Side-chain swaps in a minibinder directed at thymidylate kinase

The binder covers a largely helical surface of thymidylate kinase from candidate-phyla bacteria, where hydrophobic patches lie among acidic and basic side chains. It is an 85-residue minibinder that meets this surface mainly through its second, third and fourth helices. All structures and binding effects described here are predicted, and none is an experimental result.

Target sequence: MFIVFEGGDGSGQDTQADLLQDYLIDLGYKVWRTREPTKGEIGLRIKRILQGKEPKLGAFELQELMSKDREEHVKDIEKSLKNGEIVISSRYFYSTLVYGMADGVKYKKLWDLNKNFLRPDMVFYLDLDPALAIERIEKRGQPKELFERQEFLRKTRQGFLSLKNKFPEFKVIDGSGTIEHVHNLITAEVRKHLEEVTV

Starting binder sequence: MKFTPEEEALIERFGERELDEKLTREERRAALERMALRLAVLFTKESDDPALRQAVYEEILERQLEKYPLSNYPDDPWYEYFRNR

Folding the sequences together gives this model.
């Protein structure tokens, strides 16, 4: 079973992915916890570019580099799945669809880069009001910077929400409850899927 | 809220995952939240009271965020990318 977590900064996506890993391990499953960009050579280069530590690429060229990192990642995911492991990834091509469109790349070009990659069984998008997300990350800045951060989160939130009708695996989870409440929403979906597969 | 000396020692020990400068704020918050929830479950094991468990979780998390402010950690790489375009 291949599970992906998506969300904006401050959404709690990594928290919930880690809690789901713990839950499944306690049930006796083997779990591989991973992420994109990966810790491979290409993934580390992508992170340096995003952080301004290497020269910028063109918007589409950056997405091509993301696709190369994902190509290697999918080989490892498929190997893990073949070994009977559950894979949980923080981010996948849904992130690059959203951020690539925010960077001015047309959806069709982004989709053509990604359409042949392995599809997850479930994608959990943790939806959270941008104001609440900023509180979680303890943003301390000038009013202009906080406004720009909130506007960025609003734009990317709209991008992720636009995917729910494009991908049947894409599930919108209300991220505004307590940590355990959000976890319980996620485990309910995972248990339902596990029961369907094992019957 | 008061913890036993053993519980206080566990809170302090689990905070030792501090200062990986490579973590983003979200990754650091995730580590603190996961740890705080694990301890809250452990400390409230006998009561089976969700409201108490949430209160214990929030107390532990608040202490850790005061000790290890998230503002000391880099922003999400995508926000950094768009901020600097």
């Amino acid at each position: 079973m291949f599970i992906v977590f998506e969300g904006g900064d401050g959404s709690g996506q990594d928290t919930q992915a880690d809690l789901l890993q713990d839950y499944l391990i306690d049930l006796g499953y083997k779990v591989w916890r991973t992420r994109e960009p990966t810790k491979g050579e290409i993934g580390l280069r992508i992170k340096r570019i995003l952080q301004g530590k290497e020269p910028k690429l063109g918007a589409f060229e950056l997405q091509e580099l993301m696709s190369k990192d994902r190509e290697e990642h999918v080989k490892d995911i498929e190997k893990s799945l073949k070994n009977g492991e559950i894979v949980i990834s923080s981010r996948y091509f849904y992130s690059t669809l959203v951020y690539g469109m925010a960077d001015g790349v047309k959806y069709k070009k982004l989709w053509d880069l990604n359409k042949n990659f392995l599809r997850p069984d479930m994608v959990f998008y943790l939806d959270l009001d941008p104001a609440l997300a900023i509180e979680r990350i303890e943003k301390r800045g000038q009013p202009k910077e906080l406004f720009e951060r909130q506007e960025f989160l609003r734009k990317t939130r709209q991008g992720f929400l636009s995917l729910k009708n494009k991908f049947p695996e894409f599930k919108v989870i209300d991220g505004s409850g307590t940590i355990e409440h959000v976890h319980n929403l996620i485990t309910a979906e995972v248990r339902k899927h596990l029961e369907e597969v094992t019957v | 809220m008061k913890f036993t000396p053993e519980e206080e020692a566990l809170i302090e020990r689990f905070g030792e995952r501090e200062l990986d400068e490579k973590l983003t704020r979200e990754e650091r918050r995730a580590a603190l939240e996961r740890m705080a929830l694990r301890l809250a479950v452990l400390f409230t094991k006998e009561s089976d009271d969700p409201a108490l468990r949430q209160a214990v979780y929030e107390e532990i998390l608040e202490r850790q965020l005061e000790k290890y402010p998230l503002s000391n950690y880099p922003d999400d790489p995508w926000y950094e990318y768009f901020r600097n375009r």

Each candidate carries one or more binder swaps and is compared with the parent, the best design up to that point.

(1) With p.Leu37Phe in helix 2, the modelled interface improves. Both leucine and phenylalanine rest against target Leu19, Ile179 and Glu180. Since the partners stay the same, the larger ring probably fills this mostly nonpolar patch more completely. This candidate becomes the parent.

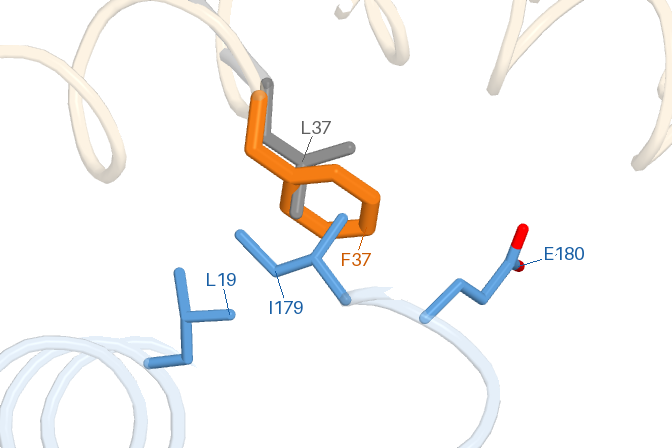
The p.Leu37Phe swap, with the old side chain in gray, the new one in orange, and target Leu19, Ile179 and Glu180 in blue. In every panel, a dashed line is a polar contact in that particular model; only those that persist from model to model count as bonds in the text.

(2) The candidate p.Glu27Tyr/p.Phe37Asn/p.Trp78Val underperforms in silico. In helix 2, Tyr27 lies against target Asp14 and Arg35 but gives up the salt bridge to the latter, and Asn37 keeps only target Leu19. In helix 4, Val78 retains target Tyr99 but exchanges Leu50, Leu62 and Met66 for Pro37 and Arg91, and the binder shifts. Losing two large hydrophobic side chains is a plausible cause, although the swaps are not separated. The parent is kept.

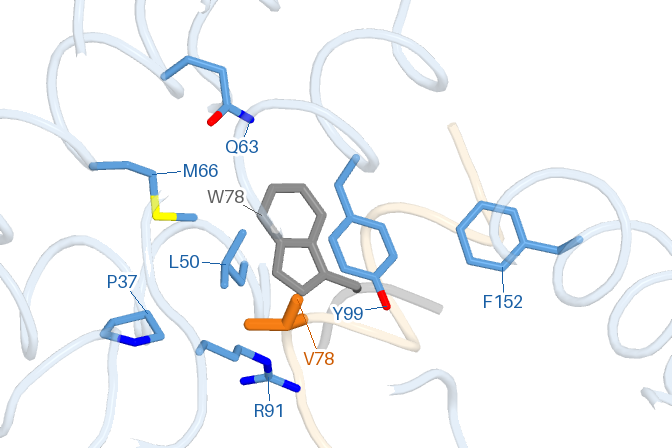
The p.Trp78Val swap among target Pro37, Leu50, Met66, Arg91 and Tyr99.

(3) Making p.Glu26Gln in helix 2 leaves the modelled interface about level. Glu26 hydrogen-bonds to the backbone of target Gly10 but sits near the like charge of target Asp9. Neutral Gln26 leans on that aspartate and loses the bond, while binder Arg25 loses its salt bridge to target Glu138. Relief of repulsion may be offset by these losses, and the swap is not retained.

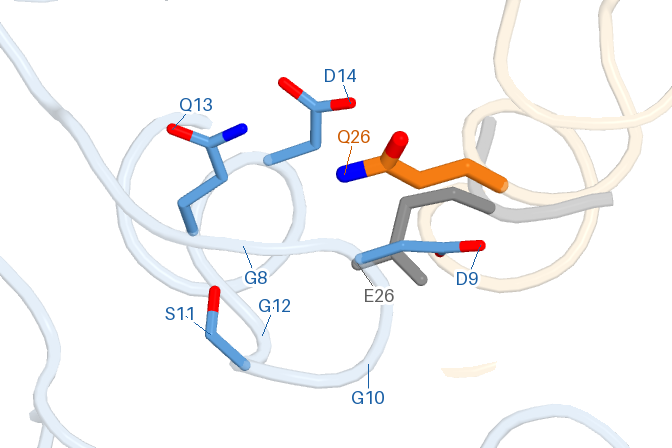
The p.Glu26Gln swap beside the target segment from Gly8 to Asp14.

(4) Shortening a helix 2 acid by p.Glu33Asp is neutral by the score. Asp33 preserves the hydrogen bond to target Thr15 and adds contact with target Ile179, but lacks the salt bridge to target Arg136. The trade appears even, and the parent stands.

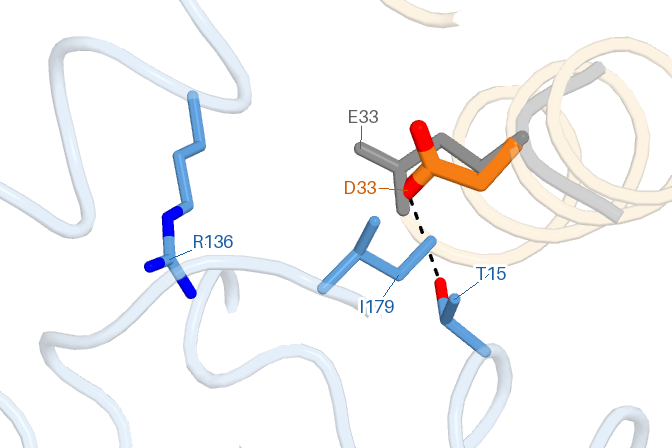
The p.Glu33Asp swap with target Thr15, Arg136 and Ile179.

(5) The helix 2 combination p.Arg25Val/p.Ala30Val/p.Arg38Glu is far inferior by the score. It cannot be placed reliably on the target, so its contacts are unknown. In the parent, Arg25 pairs with target Glu138, Ala30 fits against target Asp14 and Thr15, and Arg38 grazes target Asp22. A lost salt bridge, crowding by Val30 and a new acid near an acidic surface could each contribute. The candidate is discarded.

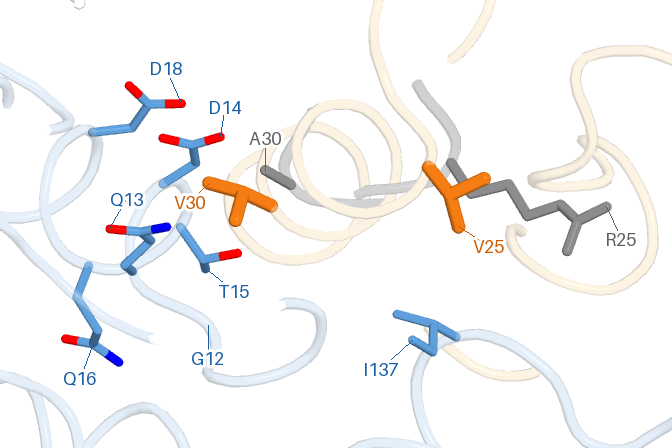
The p.Arg25Val/p.Ala30Val swaps laid onto the parent's pose, near target Asp14, Thr15, Asp18 and Ile137.

(6) The loop swap p.Ser71Lys makes no appreciable difference in silico. Neither side chain holds a lasting contact with the target, which likely explains the result. Ser71 stays in the binder.

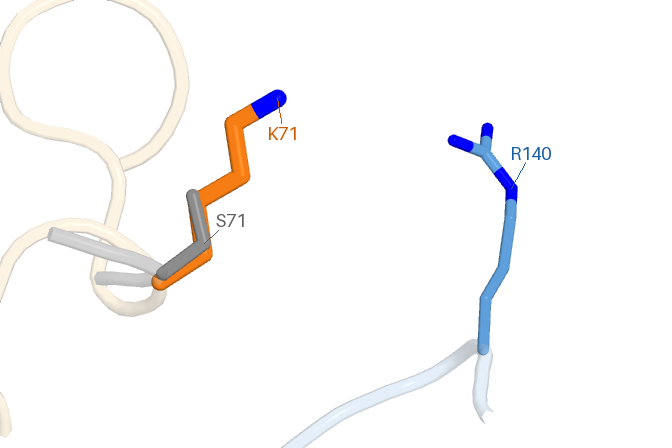
The p.Ser71Lys swap with target Arg140.

(7) The candidate p.Glu26Gln/p.Tyr79Thr/p.Tyr81Met outperforms the parent in silico. Gln26 now hydrogen-bonds to target Asp9. In helix 4, Thr79 also meets that aspartate, whereas Tyr79 lay against target Arg149 and Phe152. Met81 keeps target Leu50 and Leu62 and adds Tyr99, giving up hydrogen bonds to target Asp103 and the Leu50 backbone. The binder shifts, and its Pro77 reaches target Pro37. Slimmer side chains may let helix 4 seat more favorably. Because p.Glu26Gln alone is neutral, at least one tyrosine swap seems necessary, but no single swap can be credited. All three pass into the new parent.

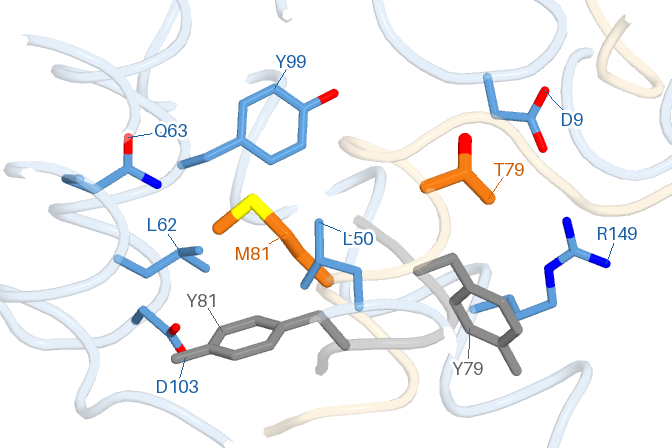
The p.Tyr79Thr/p.Tyr81Met swaps among target Asp9, Leu50, Leu62, Tyr99, Asp103 and Arg149.

(8) After p.Phe82Trp in helix 4, the modelled interface is essentially unchanged. In the shifted arrangement, Phe82 lies along target Glu145, Glu148, Arg149 and Phe152, and tryptophan meets the same residues. Its extra bulk finds no new partner, and the parent is retained.

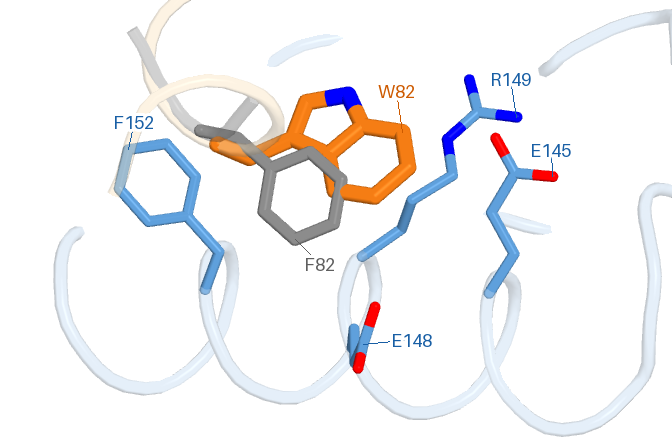
The p.Phe82Trp swap with target Glu145, Glu148, Arg149 and Phe152.

(9) The helix 2 swap p.Arg25Lys performs on a par with the parent. Arg25 contacts target Glu138 and the like-charged Arg140, while Lys25 only brushes the glutamate. Lost packing may balance reduced repulsion, or both may matter little. The arginine is kept.

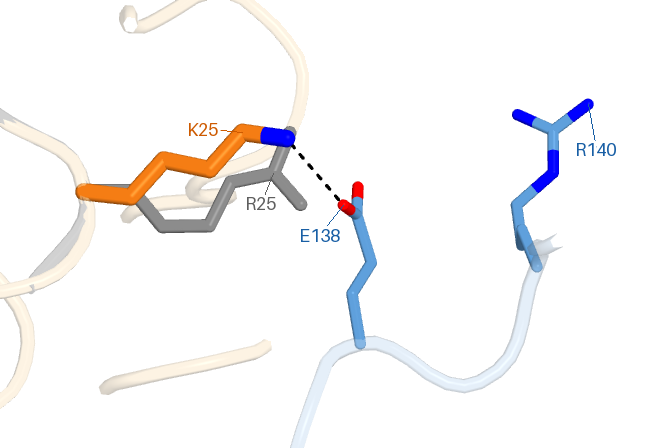
The p.Arg25Lys swap near target Glu138 and Arg140.

(10) Placing an acid in helix 4 with p.Phe82Asp gives a comparable result by the score. Of the ring's target partners, Asp82 keeps only Phe152, and binder Arg83 loses its salt bridge to target Glu145. The contacts do not explain why these losses cost so little. The parent remains in place.

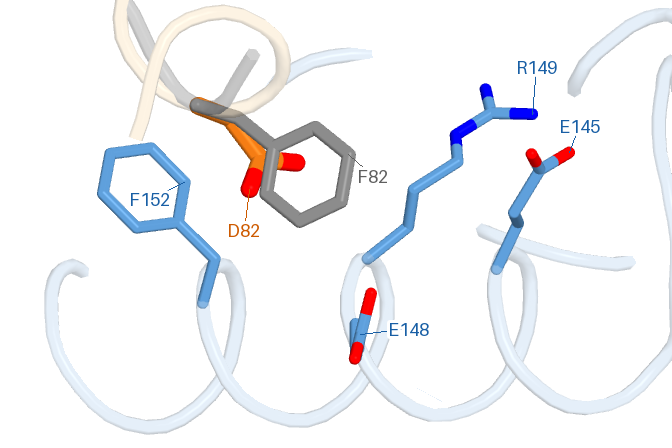
The p.Phe82Asp swap beside target Glu145, Glu148, Arg149 and Phe152.

(11) With p.Glu21Gly in a loop, the modelled interface neither improves nor deteriorates. The position has no persistent target contact before or after, so its charge seems unimportant to predicted binding. The swap is not carried forward.

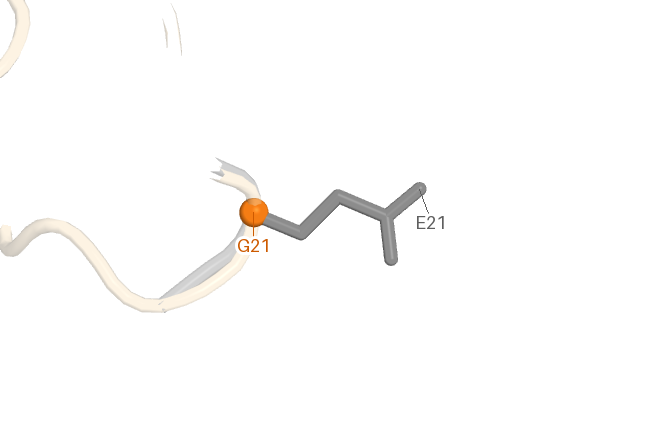
The p.Glu21Gly swap, with no target residue close enough to be drawn.

(12) In helix 4, p.Glu80Leu roughly matches the parent in silico. Glu80 only skims target Leu50, whereas Leu80 settles against target Leu50 and Gln51. The added contact may be too peripheral to matter, and the parent is unchanged.

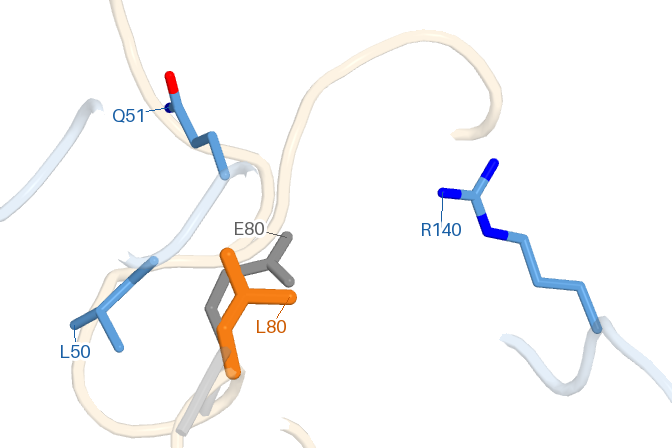
The p.Glu80Leu swap with target Leu50, Gln51 and Arg140.

(13) With p.Glu33Val/p.Arg34His/p.Gln54Ser, the modelled interface deteriorates. In helix 2, Val33 still touches target Thr15 but loses the hydrogen bond, and His34 replaces the salt bridge to target Asp22 with a hydrogen bond. In helix 3, Ser54 no longer reaches target Thr178. Weaker polar pairing is a reasonable explanation, though each swap's share is unknown. None is retained.

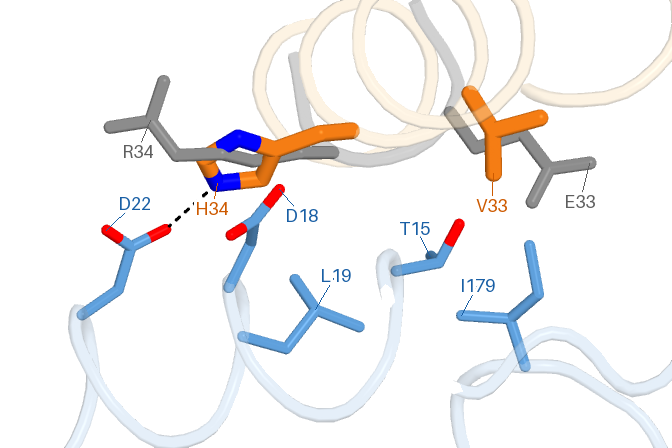
The p.Glu33Val/p.Arg34His swaps with target Thr15, Asp18, Leu19, Asp22 and Ile179.

(14) The helix 4 candidate p.Phe82His is about equal to the parent by the score. His82 stays against target Arg149 and Phe152 but lets go of Glu145 and Glu148. As with aspartate here, contact with those glutamates appears dispensable. The binder keeps Phe82.

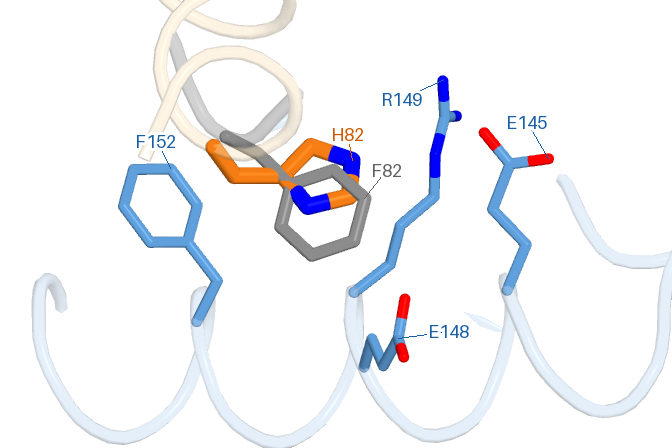
The p.Phe82His swap near target Glu145, Glu148, Arg149 and Phe152.

(15) Combining p.Ala30Gly/p.Arg34Lys/p.Asp75Leu gives a candidate that is inferior by the score. Gly30 loses most of alanine's contact with target Asp14 and Thr15 and may loosen helix 2, while Lys34 preserves the salt bridge to target Asp22. In the loop, Leu75 removes a like charge near target Asp9 but forfeits the salt bridge to target Arg140 and makes only glancing contacts. Binder Gln26 also moves its hydrogen bond from target Asp9 to Asp14. The decline cannot be assigned to one swap, and the parent is kept.

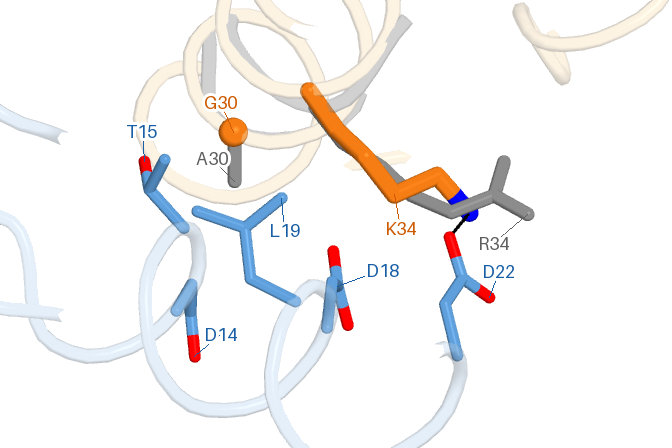
The p.Ala30Gly/p.Arg34Lys swaps with target Asp14, Thr15, Asp18, Leu19 and Asp22.

The best design overall is candidate 7, which carries p.Glu26Gln/p.Leu37Phe/p.Tyr79Thr/p.Tyr81Met relative to the start. It is far superior to the starting binder by the score, and its interface is predicted with confidence.

Final binder sequence: MKFTPEEEALIERFGERELDEKLTRQERRAALERMAFRLAVLFTKESDDPALRQAVYEEILERQLEKYPLSNYPDDPWTEMFRNR

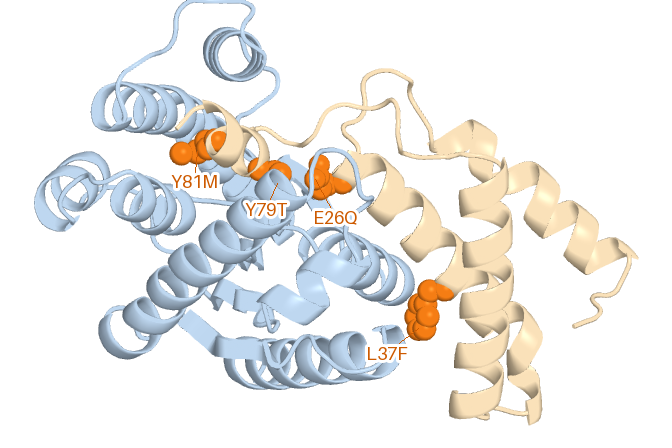
The final complex, with the target in pale blue, the binder in pale orange and the side chains that differ from the start as orange spheres.

The predictions favor a binder with two hydrophobic anchors. One is a large nonpolar side chain at binder position 37, where phenylalanine outperforms leucine against target Leu19 and Ile179. The other is in helix 4, where Trp78 sits among target Pro37, Met66, Arg91 and Tyr99, and Met81 covers target Leu50 and Leu62. Flexible Met81 is favored as a set with Gln26 and Thr79, which present neutral polar groups to target Asp9.

Around these anchors, the favored binder keeps a small Ala30 against target Asp14 and Thr15, a hydrogen-bonding acid at position 33 for target Thr15, and salt bridges from Arg34 to target Asp22 and from Asp75 to target Arg140. Binder positions 21, 71, 80 and 82 tolerate the swaps tried without gain, as does position 25 with lysine. The predictions argue against shrinking binder residues 37 and 78, changing the size of residue 30, placing an acid at 38 or stripping out the polar pairs, although each of these cautions rests on candidates with several swaps at once.